The target is a response regulator from an unclassified Caulobacter, possibly a single domain of it.

Target sequence: MVRPRTVSESTFRILVVEDETLVALLLEELLSTLGCEVVGPVPTLDEGLEHAIGDGFDAALLDVNLGGQRSHPIAELLAARGKPFAYATGYGSYGVRDEDLDRPLLLKPFTRKELAKVVDELKALCAGA

Starting minibinder sequence: QLSERFAERVKANIKDVKSPESLKEKSEKNGFAEEVLAIFKSALKKGKIKDIKEFKKFVEKIQ

Predicted structure:
Amino acid sequence: MVRPRTVSESTFRILVVEDETLVALLLEELLSTLGCEVVGPVPTLDEGLEHAIGDGFDAALLDVNLGGQRSHPIAELLAARGKPFAYATGYGSYGVRDEDLDRPLLLKPFTRKELAKVVDELKALCAGA
Amino acid sequence: QLSERFAERVKANIKDVKSPESLKEKSEKNGFAEEVLAIFKSALKKGKIKDIKEFKKFVEKIQ
Repeated sequence: MVRPRTVSESTFRILVVEDETLVALLLEELLSTLGCEVVGPVPTLDEGLEHAIGDGFDAALLDVNLGGQRSHPIAELLAARGKPFAYATGYGSYGVRDEDLDRPLLLKPFTRKELAKVVDELKALCAGA
Repeated sequence: QLSERFAERVKANIKDVKSPESLKEKSEKNGFAEEVLAIFKSALKKGKIKDIKEFKKFVEKIQ
């Protein structure tokens, strides 16, 4: 099946929801070197929700925990809107919603190569939509 | 917690660093120092710091 493509020369835009400032700075540099545009980063559940209802991004990277809270409400909203996303976690699949277990996962600590693989997975999911 | 360990690791990694050049040299030999260098570059780009001295102070404020 061949889909008409809306050709965009814009950069792939990733919403980053991450409450740890140093990790957010790291993600910004690494994603930039991978040719992505970082939306945010934003550190809180409320800010994540505010961005997740908009159209300013192509995919998202969500920390599983935001200041002691699960990011589940953001994940639920993104899933309902058909927006691809990946989890970032230091605990494997612990704390990930059951319905999200097949989504891309970025384990902390991560390398640029591991992040690039997750970005490629997100791009593929966006293209298949 | 993982977040506390990451900030403490960054603090420890930059404690003896005096210049961006020495951080770059360290990053060529140490994978975590490579991450610290990326953080430094990002903080410079965002205008949060101007040099290594300010970077150390910035990292100390992130408790």

All structures and binding effects described here are model predictions, and experiments might show otherwise.

The first round, S42N, replaces a serine in the binder's third helix that rests against target Leu25 and hydrogen-bonds to its backbone. The variant is predicted to bind more weakly, so the starting design remains the template. Asn42 keeps both interactions and reaches target Glu28 and Glu29, but binder Lys41 and Lys46 lose packing against those glutamates, which may outweigh the additions.

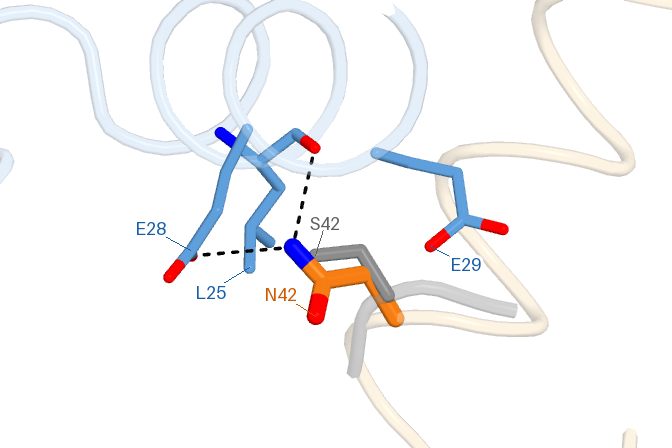
S42N beside target Leu25, Glu28 and Glu29, with the old side chain gray, the new one orange and target residues blue. These views use one predicted model apiece and draw its polar contacts as dashes; the text goes by what most predictions agree on, which may be fewer bonds.

A38S adds a hydroxyl to a binder alanine lying against target Glu29. The replacement is predicted to impair binding and is dropped. Ser38 still meets Glu29, while binder Leu2 and Ser3 lose packing against target Lys108 and Glu20, perhaps through a small shift of the whole binder.

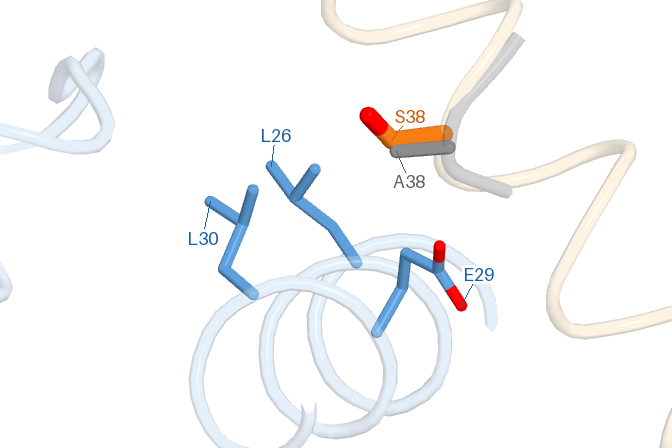
A38S with target Leu26, Glu29 and Leu30.

K45E reverses the charge of a binder lysine that forms a salt bridge with target Glu29. It comes out far behind in the prediction. The binder can no longer be placed reliably, probably because attraction to Glu29 has become repulsion.

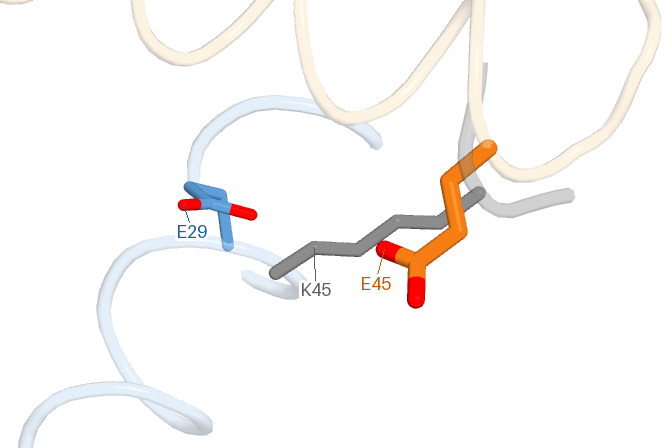
K45E with target Glu29.

K45Y exchanges the same bridging lysine for a neutral aromatic residue. A large predicted loss follows. Tyr45 finds no lasting partner on the target, suggesting that avoiding repulsion is not enough and that the positive charge itself matters.

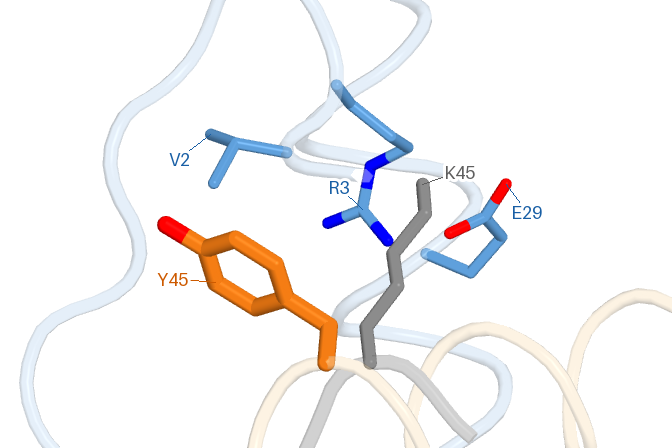
K45Y with target Val2, Arg3 and Glu29.

In the binder's first helix, F6W enlarges a ring that sits against target Leu22 and Val23. Binding is predicted to weaken, and Phe6 stays. Tryptophan retains both partners and adds target Leu26, so the contacts alone do not explain the result.

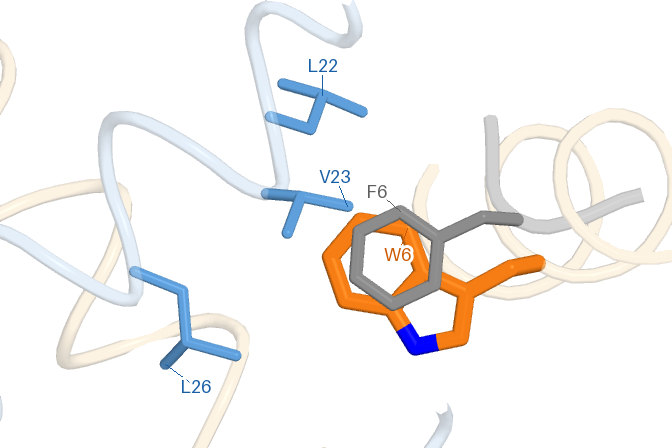
F6W with target Leu22, Val23 and Leu26.

Q1I/V10L/S42I alters binder Gln1, which grazes target Tyr91, Val10, which touches target Leu22, and Ser42, which hydrogen-bonds to target Leu25. The combination is predicted to be highly damaging. No dependable binding arrangement emerges. A branched isoleucine might fit poorly at position 42, but its effect cannot be separated from the others.

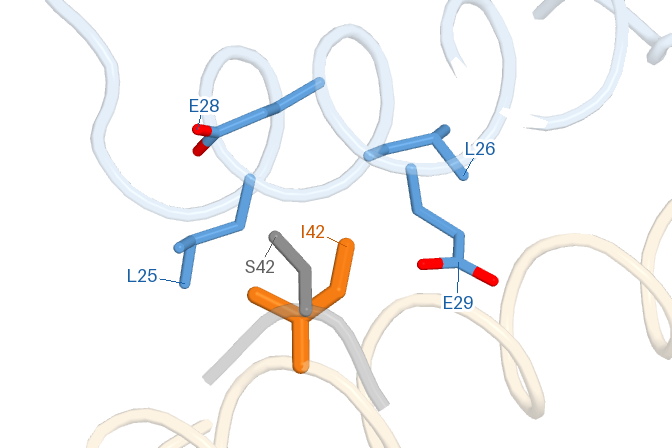
S42I with target Leu25, Leu26, Glu28 and Glu29.

F6R/E35R/K41H changes binder residues that contact target Leu22 and Val23 (Phe6), Leu26 (Glu35) and Glu29 (Lys41). This variant is predicted to bind far more weakly. Its position on the target is uncertain; bringing charged arginines onto a hydrophobic surface is one plausible cause.

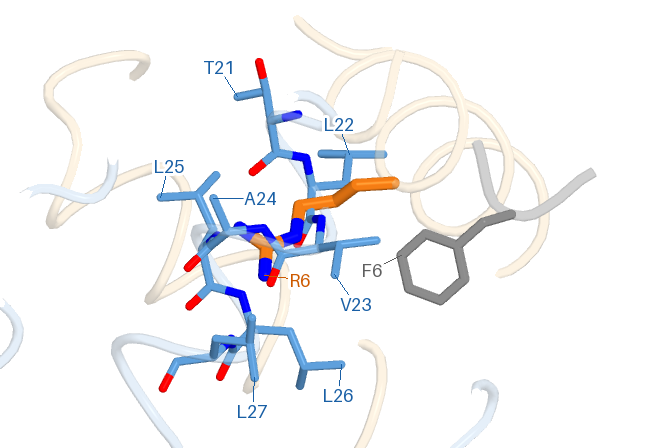
F6R, laid onto the earlier design's pose, with target residues Thr21 through Leu27.

Near the binder's C-terminus, I62M replaces a loop isoleucine touching target Thr21 and Leu22. It is predicted to improve binding and becomes the template. Met62 keeps both partners, and binder Phe58 now reaches Leu22 as well. Removing the branched side chain may let the neighboring ring settle closer.

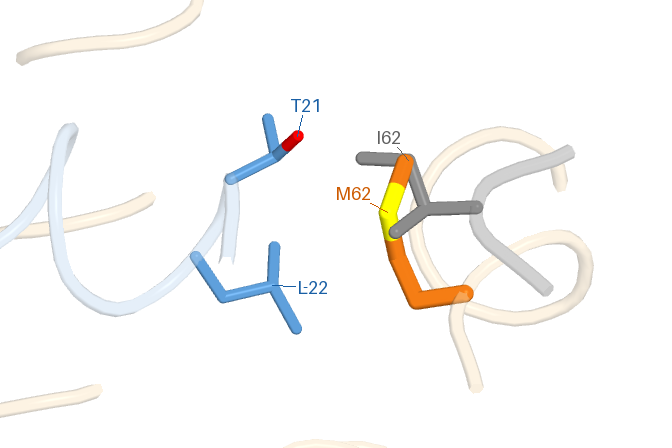
I62M with target Thr21 and Leu22.

S42M returns to the binder serine that hydrogen-bonds to the backbone of target Leu25. The variant comes out ahead in the prediction and is carried forward. Met42 gives up the hydrogen bond but lies across target Leu25, Glu28 and Glu29, while binder Leu2 and Phe58 lose contact with target Lys108 and Thr21, respectively. A flexible, nonpolar chain probably suits the leucine and the hydrocarbon stems of the glutamates.

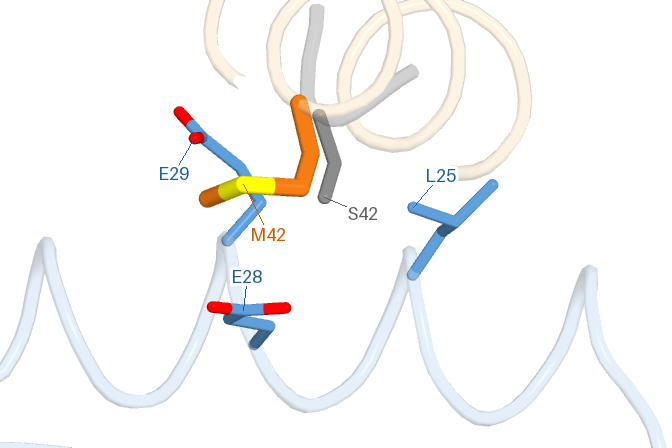
S42M with target Leu25, Glu28 and Glu29.

F58L removes a ring in the binder's fourth helix that covers target Leu22 and Leu25. The predicted loss is large, and the template keeps Phe58. Leu58 only brushes Leu25, so it appears too small to span the two target leucines.

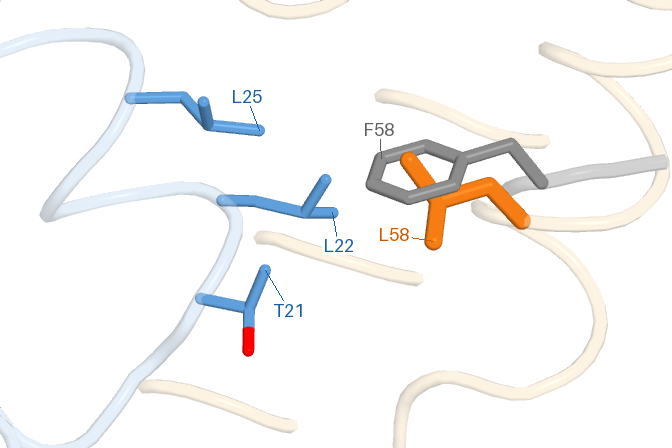
F58L with target Thr21, Leu22 and Leu25.

F6Y/K46A/K48Q modifies binder Phe6, next to target Leu22 and Val23, and two binder lysines touching target Leu25, of which Lys46 also forms a salt bridge with target Glu28. Together they are predicted to impair binding severely. The complex has no well-defined geometry. Losing the salt bridge could contribute, though it is not tested alone.

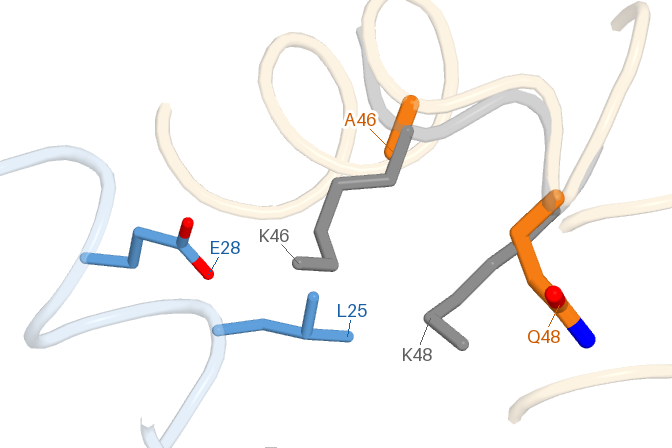
K46A/K48Q, laid onto the earlier design's pose, with target Leu25 and Glu28.

R9W/I39V/F58I involves binder Arg9, in marginal contact with target Pro109, Ile39, against target Leu22, Leu25 and Leu26, and Phe58, against Leu22 and Leu25. The variant falls far behind in the prediction. Its docking is unresolved. Shrinking two side chains over the leucines probably leaves them poorly covered, in line with F58L.

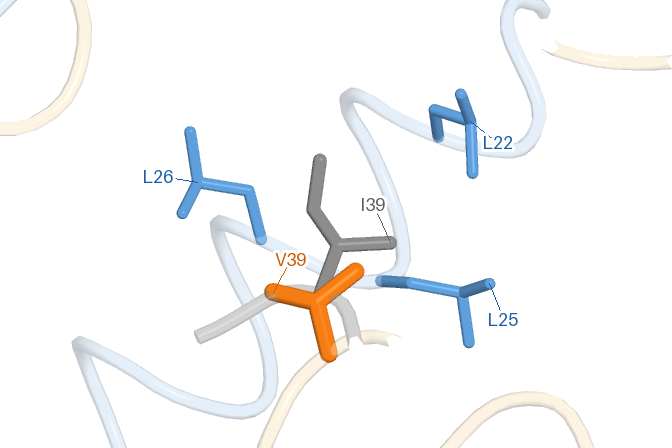
I39V with target Leu22, Leu25 and Leu26.

In A7L/R9N/K41Q, binder Ala7 and Arg9 start out skimming target Leu22 and Pro109, respectively, while Lys41 lies against target Glu29. The set is predicted to be damaging and is discarded. Leu7 gains no real purchase, Asn9 has no stable partner, Gln41 only grazes Glu29, and binder Val59 loses Leu22. This general loosening may account for the result.

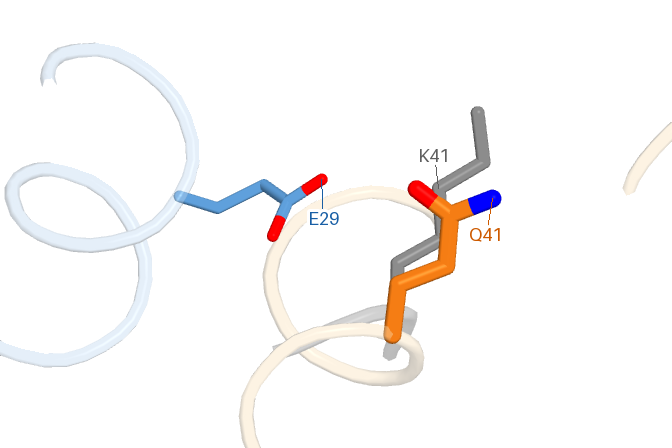
K41Q with target Glu29.

E35D/F58W/V59L makes conservative changes to binder residues touching target Leu26 (Glu35), Leu22 and Leu25 (Phe58), and Leu22 (Val59). It is predicted to be tolerated, with no clear gain, so the template stands. All three keep their partners and Trp58 adds target Thr21, although binder Lys48 leaves Leu25. A large aromatic residue at position 58 seems to preserve the coverage that leucine cannot.

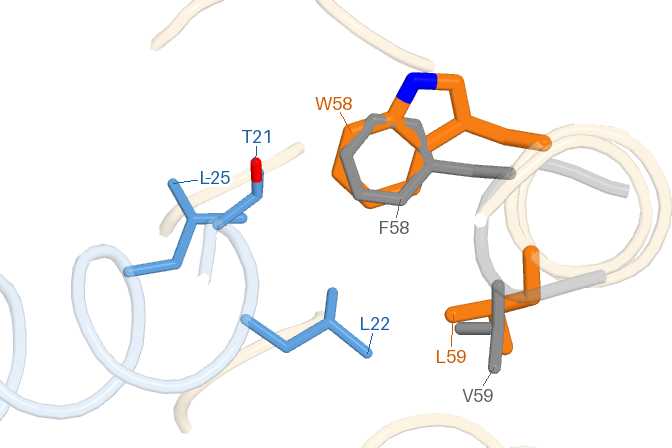
F58W/V59L with target Thr21, Leu22 and Leu25.

M42E puts a negative charge in place of the binder methionine spanning target Leu25, Glu28 and Glu29. Much weaker binding is predicted. Glu42 touches the same residues, but its carboxylate sits close to both target glutamates, and binder Lys45 loses its salt bridge with Glu29. Repulsion is the likely cause.

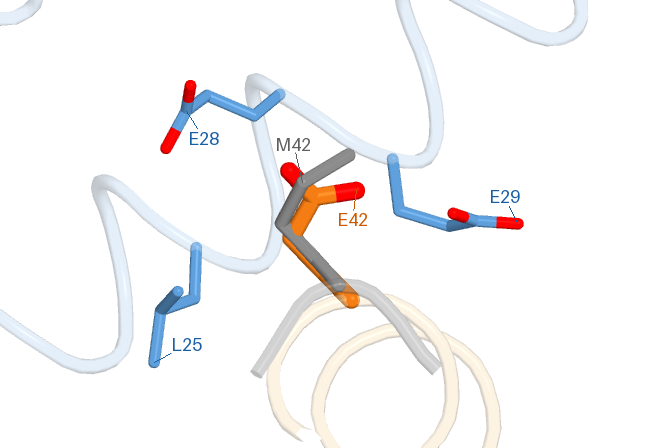
M42E with target Leu25, Glu28 and Glu29.

E35N/A38S/M62A changes binder Glu35, against target Leu26, Ala38, against target Glu29, and Met62, against target Thr21 and Leu22. This variant is predicted to bind more tightly and becomes the template. Asn35 keeps Leu26 and hydrogen-bonds to the backbone of target Phe110, while Ser38 stays on Glu29. Ala62 retains only Leu22, but binder Phe58 regains Thr21 and binder Gln63 forms a backbone-to-backbone hydrogen bond with it; binder Lys48 loses Leu25. The new hydrogen bonds may explain the gain, yet no single replacement can be credited, and A38S alone was a predicted loss.

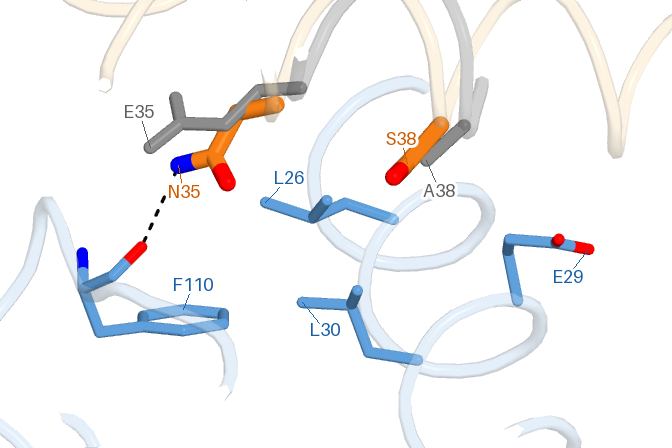
E35N/A38S with target Leu26, Glu29, Leu30 and Phe110.

K24E reverses a charge in the binder's second helix, at a residue with no persistent target contact. Predicted binding is essentially unchanged, and the replacement is not kept. Glu24 also stays clear of the target, which probably explains the indifference, although binder Lys48 returns to target Leu25.

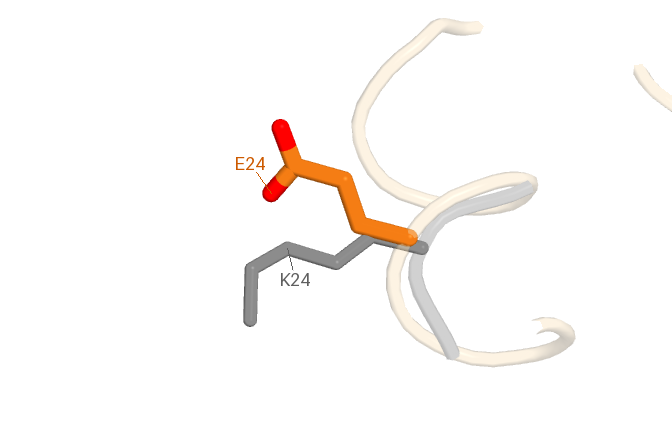
K24E, with no target residue near enough to be drawn.

The best design overall is the template from round 16, carrying E35N/A38S/S42M/I62A relative to the start. It is predicted to bind far more tightly than the starting design, with a confidently modelled interface.

Final sequence: QLSERFAERVKANIKDVKSPESLKEKSEKNGFAENVLSIFKMALKKGKIKDIKEFKKFVEKAQ

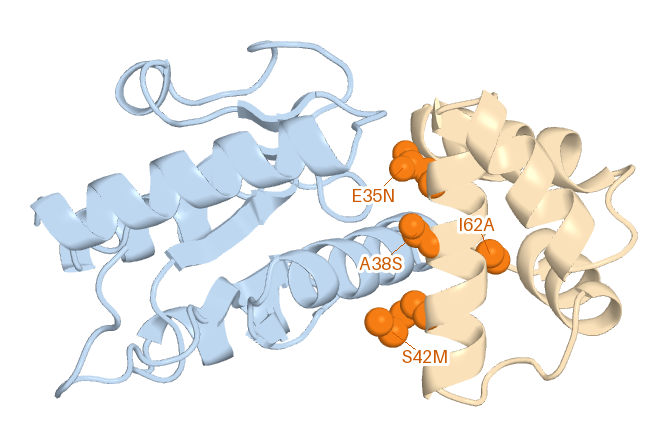
The final complex, with the target pale blue, the binder pale orange and side chains that differ from the start as orange spheres.

Against this target, the predictions favor hydrophobic coverage of Leu22, Val23, Leu25 and Leu26, supplied by binder Phe6, Val10, Ile39, Phe58 and Val59. Binder position 58 appears to need a large aromatic ring, whereas position 6 does better with phenylalanine than with tryptophan. Beside this patch, target Glu28 and Glu29 pair with binder Lys46 and Lys45, the latter having the more direct support. Binder position 42, which spans the leucine and glutamate surfaces, does best with flexible, uncharged methionine.

At the edges, the predictions favor a combination of Asn35, Ser38 and a small residue at binder position 62, accompanied by hydrogen bonds to the backbone of target Phe110 and Thr21. They disfavor acidic residues at binder positions 42 and 45, loss of the positive charge at 45, and a smaller aliphatic side chain at 58. Extra contacts alone, as Asn42 and Trp6 show, do not ensure a predicted gain.